# A nanobody at the surface of acetylglutamate kinase

Target, acetylglutamate kinase (possibly one domain of it): MRVGVEMLYYEQNVDYPPFTLSRAQMELRDRVRMLWEQHDTWTLSAITSLVFGLPNADAVVSRLLRNPDDFKQVLQLYYGERIASNFRDLLKAHLSIAADLVNAAKAGDANAANAIERKWYANADAIAVLLGSINPYWPQEQWRRMLYRHLELVKRIAVDMLNGRYPASIAAYDENELHTLVMADVMSGGIIHQFHIT

Starting nanobody: QVQLQESGGGLVQAGGSLRLSCAASGRTSRLYLMGWFRQAPGKEREFVAAVYWVAPITYNADSVKGRFTISRDNAKNTVSLQMNSLKPEDTAVYYCAAEVMPPGSIRSDIYWGQGTQVTVSS

The two are predicted to dock like this:
């Protein structure tokens, strides 16, 4: 019983509370929040274009795949070219696998969808391993759980859209948006701590 | 607008426990972060604990680590602070705080409760 409750809440001891950030800290937080908001924006656009077979699908997917390059530009300032490129490549793969999953689900190919979904979660595990290896304020298990929740919400957006449950799909998007803002704040918060940004 | 109402304060002997509660009402659909601050007489308001509304991630001040536990009940729009092993230096007015993420913004609005007195006698 006690173990279950403790596993639901990850304690973080930080020198500054979330409510009191300096200007430099707020600027990084806001920049990372924008990256995750754009991640959500173009993910929704891509899902919509794929689900409904829209003629703009290739252009929208191409724009979504720029988002990992934008993440790389921020991360390389702190972790260098090699690490930031590894993250960019994992996130590009993540987005490509998600697109494949939507297409397999649309085609009704349950075996392909299941195999692609397993690949998607394995990719999320690799992202969590990378992030956990480079910043002590980014526990790997915390990233894994946040990424799994994000994948779960993205799947709900797509599945509800495929089944014509549009208000439910929008509600899942709204839930996912707030969740990815938490992921953004964990990301910027870890950088702030590790590099002593004041 | 969001309104915050604290409860559960009072007088307790050192070594004892109290549980504070904070209920959020009004426009709560985009609650983001809730937490507690405290202010002792003649001192600056200081951070105690916080929890994200949509993720199981908490923050605790070093001075209360291991003694205080923050939790949330999303169904009741409440956050709670379980305070164990209370010390006279924990005596303060405890304020509930909430960050709400307005639509179309990446900047949160911060709301404060009116405070609840906690007094720890030796």
């Amino acid at each position: 019983m006690r173990v279950g409750v403790e596993m639901l809440y990850y304690e973080q001891n930080v020198d500054y509370p979330p409510f009191t950030l300096s200007r430099a800290q707020m600027e990084l937080r806001d920049r990372v929040r924008m990256l995750w908001e754009q991640h959500d924006t173009w993910t929704l656009s891509a899902i919509t274009s794929l689900v409904f077979g829209l003629p703009n699908a290739d252009a929208v997917v191409s724009r979504l795949l720029r988002n990992p390059d934008d993440f790389k530009q921020v991360l390389q300032l702190y972790y260098g070219e090699r690490i930031a490129s590894n993250f960019r490549d994992l996130l590009k793969a993540h987005l490509s696998i998600a697109a494949d999953l939507v297409n397999a689900a649309k085609a009704g190919d349950a075996n392909a969808a299941n195999a692609i979904e397993r690949k998607w979660y394995a990719n999320a595990d690799a992202i969590a391993v990378l992030l956990g290896s480079i910043n002590p304020y980014w526990p790997q298990e915390q990233w894994r759980r946040m990424l799994y929740r994000h994948l779960e919400l993205v799947k709900r957006i797509a599945v509800d859209m495929l089944n014509g449950r549009y208000p439910a799909s929008i509600a899942a998007y709204d839930e996912n948006e707030l969740h990815t803002l938490v992921m953004a704040d964990v990301m910027s918060g870890g950088i702030i701590h590790q590099f002593h940004i004041t | 607008q969001v309104q915050l109402q604290e409860s559960g304060g009072g007088l307790v002997q050192a070594g004892g426990s109290l549980r504070l509660s904070c209920a959020a009402s009004g426009r709560t659909s985009r609650l983001y972060l809730m937490g507690w601050f405290r202010q002792a007489p003649g001192k600056e308001r200081e951070f105690v604990a916080a929890v994200y509304w949509v993720a199981p991630i908490t923050y605790n001040a070093d001075s209360v680590k291991g003694r205080f536990t923050i939790s949330r009940d999303n169904a009741k729009n409440t956050v709670s602070l379980q305070m164990n092993s209370l010390k006279p230096e924990d005596t303060a007015v405890y304020y509930c705080a909430a960050e709400v993420m307005p639509p179309g913004s990446i900047r949160s609005d911060i709301y404060w409760g009116q405070g609840t007195q906690v007094t720890v006698s030796s």

The site combines a strand, a loop and several helices. The binder's CDR2 pairs backbone to backbone with the strand at target Tyr10 and Gln12. The following loop presents target Pro17, Pro18 and Phe19 to the binder's framework and CDRs. Helices supply a nonpolar patch at target Leu178, Leu181 and Val182, along with the charges of target Arg29, Asp30, Arg33 and Asp185.

Structures and effects on binding are computed rather than measured, with each verdict resting on how a structure prediction model rates the interface. Numbering is sequential along each chain, with no antibody scheme, and residues belong to the binder unless marked as the target's.

## The target's strand and the helix around Asp185

Variant 1 changes Met34 to Lys in CDR1 and Tyr59 to Thr in CDR2. Met34 only grazes target Phe19, while Tyr59 lies against target Gln12, Val14 and Pro18. The modelled interaction gets weaker, so the starting design remains the baseline. Lys34 finds no lasting partner, and Thr59 touches target Tyr16 instead. Threonine is probably too short to span strand and loop, though the lysine may share the blame.

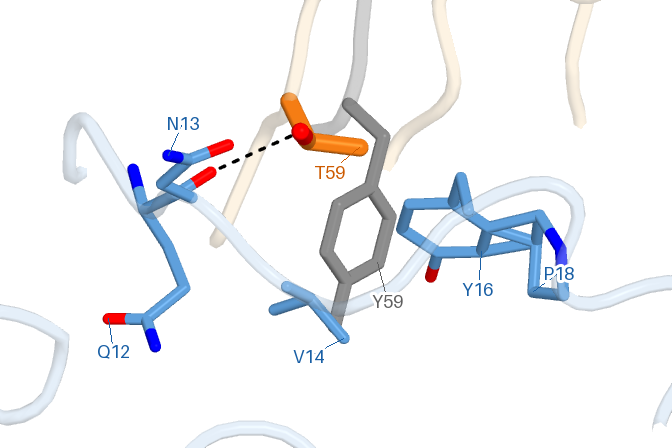
Tyr59 to Thr, with the old side chain gray, the new one orange, and target Gln12, Val14, Tyr16 and Pro18 blue. Throughout, dashed lines are the polar contacts of just the one model drawn; the text goes by what most predictions agree on, which may be fewer bonds.

Variant 2 takes Tyr32 to Lys in CDR1 and Val54 to Met in CDR2. Tyr32 rests on target Leu181 and Val182, hydrogen bonding to their backbone and to target Asp185, and Val54 touches target Leu178. Predicted affinity is lower. Lys32 forms a salt bridge with target Asp185 but sits near the positive target Arg33, and Met54 has no stable contact. The new ion pair seems insufficient to offset repulsion and lost packing.

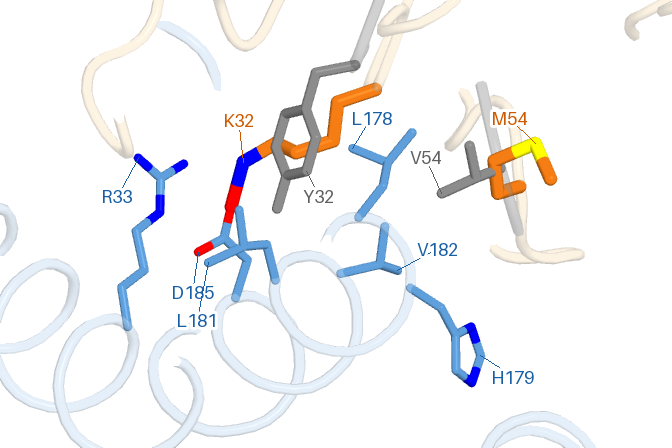
Tyr32 to Lys and Val54 to Met, beside target Arg33, Leu178, Leu181, Val182 and Asp185.

Variant 3 changes Val51 to Ile and Tyr52 to Arg, CDR2 positions that touch target Tyr9 and Val182, respectively. It is inferior by the score. Ile51 loses its contact, while Arg52 keeps target Val182 and pairs with target Asp185. Again a salt bridge to this aspartate comes without a net gain, perhaps because a ring suits the helix better or because the packing at position 51 matters.

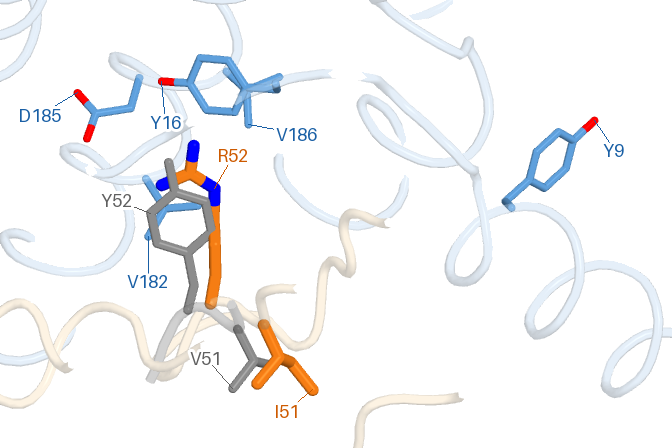
Tyr52 to Arg and Val51 to Ile, with target Tyr9, Val182, Asp185 and Val186.

Variant 4 combines Tyr32 to Arg with Tyr59 to Ala, replacing the ring on target Leu181 and Val182 and the ring on target Gln12, Val14 and Pro18. The pair is predicted to be severely damaging. The binder cannot be placed reliably, so no new contacts can be read. Removing aromatic packing from separate parts of the site at once is a plausible cause.

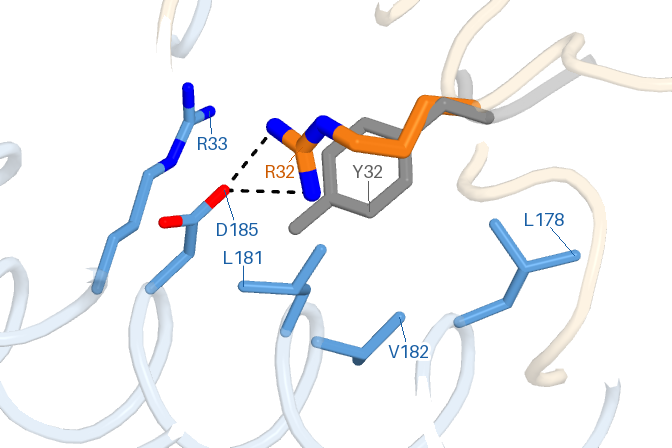
Tyr32 to Arg, with target Arg33, Leu181, Val182 and Asp185.

Variant 5 changes Tyr32 to Leu, Tyr59 to Trp and Met101 to Ala. The tyrosines hold the helix and strand contacts just described, and Met101 in CDR3 lies on target Leu178 and Leu181. The modelled interface improves, and this becomes the baseline. Leu32 touches target Leu181, Trp59 keeps the tyrosine's partners, and Ala101 hardly reaches the helix. Elsewhere, Glu99 gains salt bridges with target Arg29 and Arg33, and Arg30 replaces Val54 on target Leu178. A smaller residue 101 may let CDR3 settle toward the arginines, but no single change can be credited.

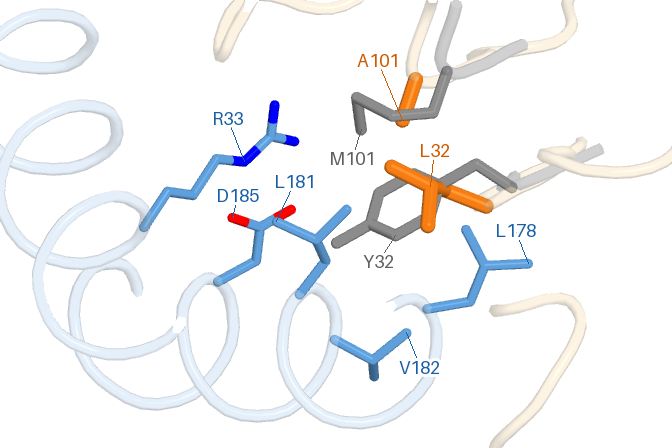
Tyr32 to Leu and Met101 to Ala, near target Arg33, Leu178 and Leu181.

Variant 6 takes Leu32 to His and Trp59 to Tyr. The leucine contacts target Leu181, and the tryptophan covers target Gln12, Val14 and Pro18. Predicted affinity is higher, and both changes are carried forward. His32 packs against target Leu181 and Val182 and hydrogen bonds to target Asp185, while Tyr59 holds the same partners as tryptophan. Histidine plausibly helps by offering a ring and a polar group without the full positive charge of lysine or arginine, although the restored tyrosine may contribute too.

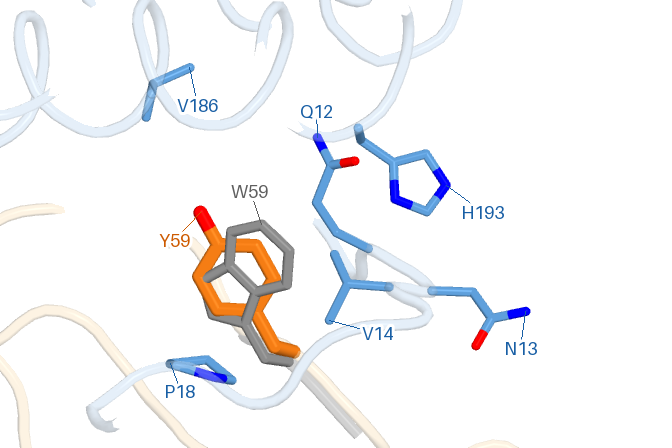
Trp59 to Tyr, against target Gln12, Asn13, Val14 and Pro18.

Variant 7 changes Tyr52 to Trp and Ala98 to Pro. Tyr52 now lies across target Val182, Asp185 and Val186, and Ala98 in CDR3 just brushes target Phe19. The modelled interaction gets much weaker, and no dependable arrangement of the complex emerges. Tryptophan may be too bulky against the helix, or proline may distort the base of CDR3.

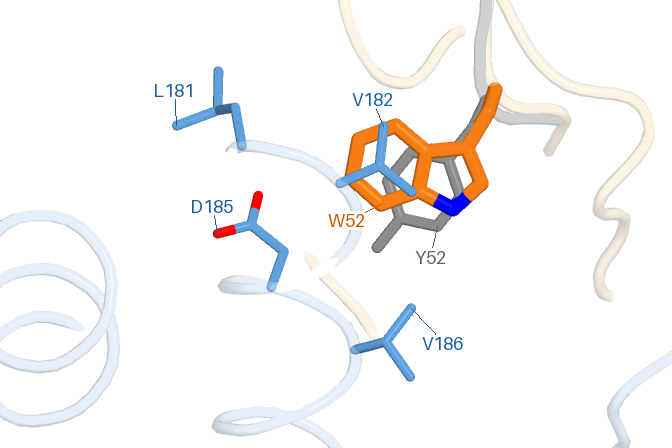
Tyr52 to Trp, with the variant laid onto the baseline's pose beside target Val182, Asp185 and Val186.

## CDR3 and the target's charged helix

Variant 8 changes Pro102 to Gln and Pro103 to Arg in CDR3, where neither proline has a persistent target contact. It is superior by the score and becomes the baseline. The new side chains have no persistent contact either, but Arg107 regains a salt bridge with target Asp30 while coming close to target Arg29, and Val54 leaves target Leu178. Direct contacts do not explain the gain. Removing the prolines may free the loop to seat its other residues better.

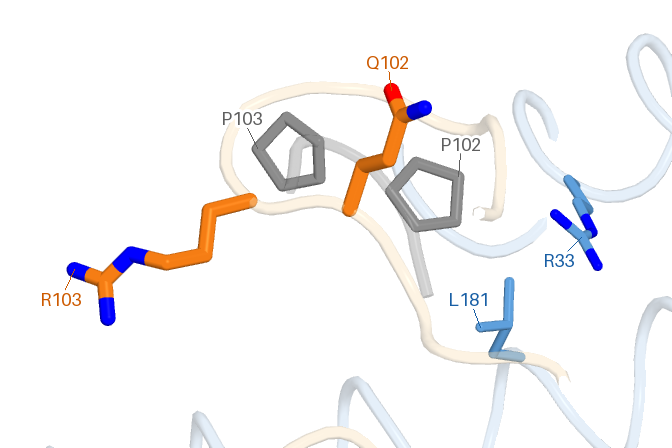
Pro102 to Gln and Pro103 to Arg, with target Arg33 and Leu181.

Variant 9 changes Ala50 to Phe, Tyr59 to Trp and Glu99 to Lys. Ala50 in CDR2 skims target Pro18 and Phe19, and Tyr59 spans strand and loop. Glu99 touches target Phe19 and pairs with target Arg29 and Arg33. The modelled interface deteriorates sharply. The binder shifts, Pro56 loses its backbone bond to target Tyr10, Phe50 meets target Pro18, and Trp59 moves to target Tyr137. Lys99 hydrogen bonds to the target loop's backbone but lies near target Arg29. Since Trp59 was accommodated earlier, the charge reversal or the bulk at position 50 is the likelier cause.

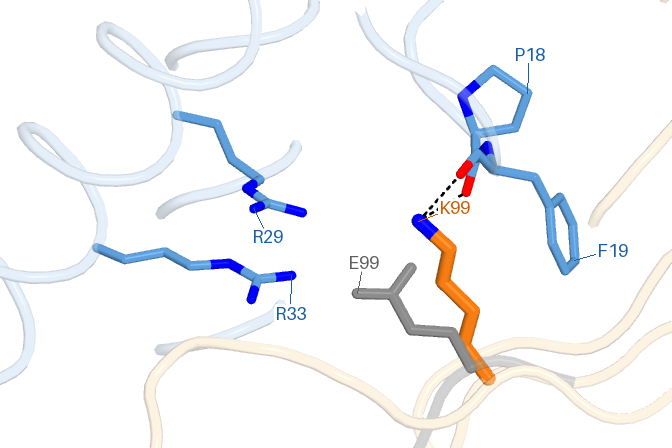
Glu99 to Lys, among target Pro18, Phe19, Arg29 and Arg33.

## CDR2 between strand and helices

Variant 10 takes Pro56 to Ile and Tyr59 to Lys. Pro56 rests on target Tyr9 and bonds to the backbone of target Tyr10, while Tyr59 covers target Gln12, Val14 and Pro18. The changes are predicted to be damaging. Ile56 holds no regular contact, Lys59 only grazes the target loop, and Asn60 lets go of target Glu11. The strand pairing appears to loosen at both ends.

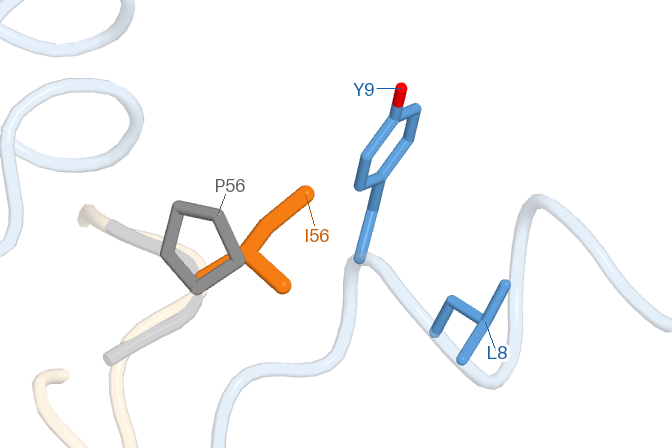
Pro56 to Ile, next to target Leu8 and Tyr9.

Variant 11 changes Ala55 to Val in CDR2 and Ile110 to Val in CDR3. Ala55 scarcely reaches target Val182, and Ile110 sits against target Phe19. Both are predicted to be tolerated as a pair, with no clear gain, so the baseline stays. Val55 packs against target Val182, Val110 keeps target Phe19, and Arg72 loses its hydrogen bond to target Tyr9. Small gains and losses may cancel.

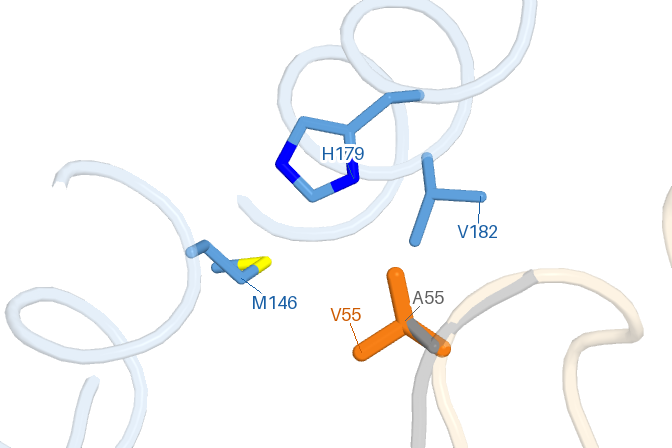
Ala55 to Val, facing target Met146, His179 and Val182.

Variant 12 changes Gly35 to Leu in CDR1 and Ile57 to Phe in CDR2. Gly35 is at the fringe of target Phe19, and Ile57 lies on target Gln142 and Met146. The result is a lower predicted affinity. Leu35 and Trp112 now reach target Phe19, and Phe57 adds target Tyr10. However, Leu33 loses target Phe19, Tyr52 loses target Asp185, and Arg72 no longer bonds to target Tyr9. The added bulk seems to displace existing contacts.

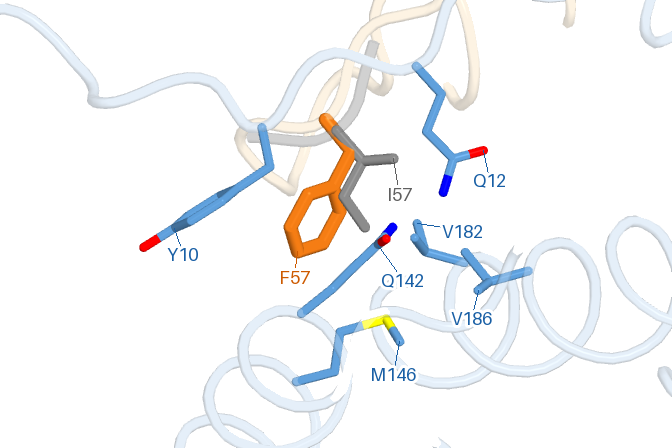
Ile57 to Phe, with target Tyr10, Gln142 and Met146.

Variant 13 takes Tyr52 to Ser and Ala101 to Pro. Tyr52 covers target Val182, Asp185 and Val186, whereas Ala101 lightly touches target Leu178 and Leu181. This variant is far inferior by the score. Ser52 makes only glancing contact with target Val182, and Pro101 packs against target Leu181. Uncovering the helix is a likely cost, and proline may also constrain CDR3.

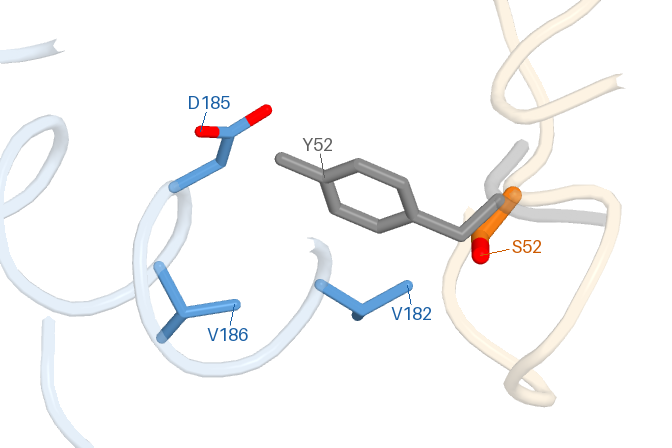
Tyr52 to Ser, over target Val182, Asp185 and Val186.

## The target's Phe19 loop and neighbouring helices

Variant 14 changes Ala97 to Leu and Glu99 to Leu. Both CDR3 residues touch target Phe19, and Glu99 also pairs with target Arg29 and Arg33. Predicted affinity is much lower. The binder moves, leaving Leu97 without a steady partner and Leu99 on target Ser133, while Phe47 comes off target Pro18 and Val51 and Pro56 come off target Tyr9. Lost charge pairing, crowding around the target loop, or both could explain the move.

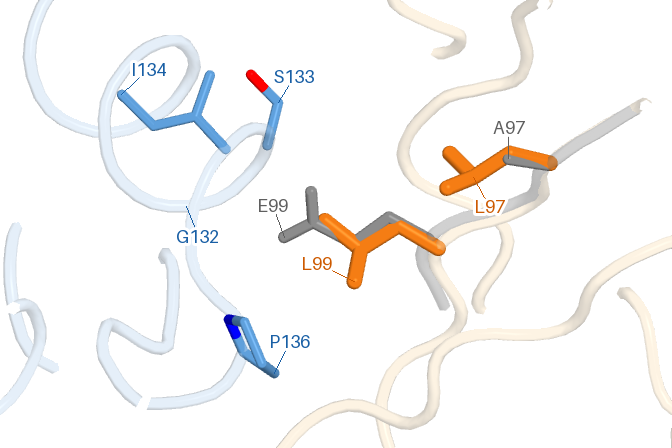
Glu99 to Leu and Ala97 to Leu, with the old binder laid onto the new pose near target Gly132, Ser133, Ile134 and Pro136.

Variant 15 changes Leu33 to Val, Tyr59 to Ser and Ser108 to Lys. Leu33 in CDR1 touches target Phe19, Tyr59 spans strand and loop, and Ser108 in CDR3 hydrogen bonds to target Arg33. The modelled interaction becomes far weaker. In a shifted pose, Val33 touches target Pro18 and Phe19 and Ser59 bonds to the backbone of target Val14 and Tyr16, but the pairing at Pro56 is gone. Lys108 lies against target Arg29. That repulsion and the missing ring probably outweigh new salt bridges elsewhere.

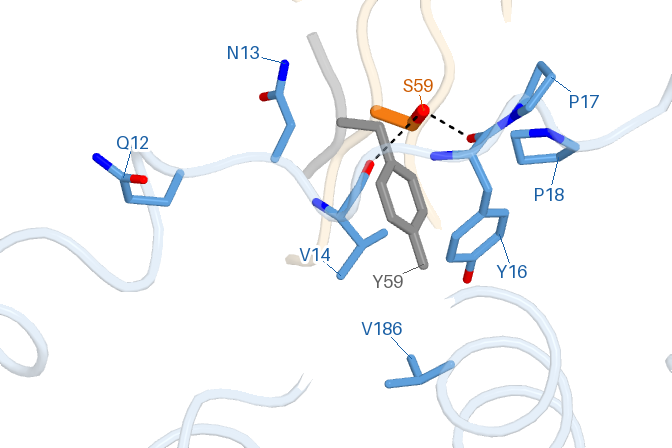
Tyr59 to Ser, with target Gln12, Val14, Tyr16 and Pro18.

Variant 16 changes Ala55 to Val, Ala101 to Val and Arg103 to Pro. Ala55 brushes target Val182, Ala101 skims target Leu178 and Leu181, and Arg103 has no regular partner. Predicted affinity is essentially unchanged, and the baseline is kept. Val55 packs against target Met146 and Val182, Val101 meets target Leu181, and Pro103 stays free. Either Arg103 matters little or the added packing compensates for its removal.

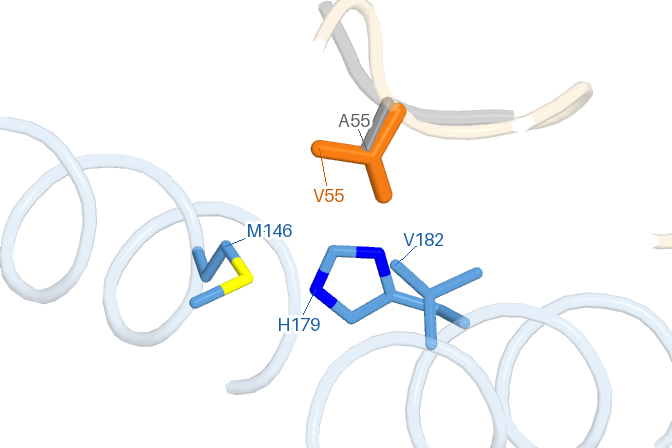
Ala55 to Val, beside target Met146, His179 and Val182.

## The whole interface

The best design is variant 8, which differs from the start by Tyr32 to His, Met101 to Ala, Pro102 to Gln and Pro103 to Arg. It is far superior to the start by the score, and its interface is predicted with confidence.

Final nanobody: QVQLQESGGGLVQAGGSLRLSCAASGRTSRLHLMGWFRQAPGKEREFVAAVYWVAPITYNADSVKGRFTISRDNAKNTVSLQMNSLKPEDTAVYYCAAEVAQRGSIRSDIYWGQGTQVTVSS

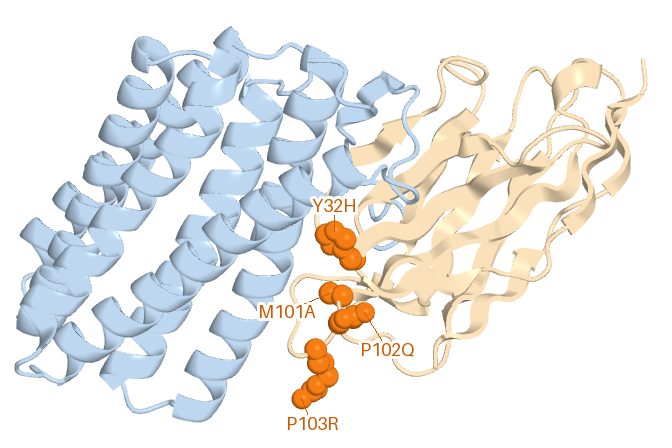
The final complex, with the target pale blue, the binder pale orange and the side chains that differ from the start as orange spheres.

Because the changes were made in groups, preferences at single positions are inferences. Along the target strand, the predictions favor intact backbone pairing through Pro56, Thr58 and Asn60, with an aromatic residue at 59 covering target Gln12, Val14 and Pro18. On the helix around target Val182, they favor tyrosine at 52 and a side chain such as histidine at 32 that can both pack and hydrogen bond to target Asp185. Target Phe19 is well served by the nonpolar lining of Leu33, Phe37, Ala97 and Ile110. In CDR3, they favor glutamate at 99 facing target Arg29 and Arg33, alanine or valine at 101, and a loop without consecutive prolines at 102 and 103.

The predictions argue against lysine or arginine at 32, 52, 99 or 108, nonaromatic residues at 59, and extra bulk at 35, 50 or 97. They do not favor trading the ring packing or strand pairing for an additional salt bridge.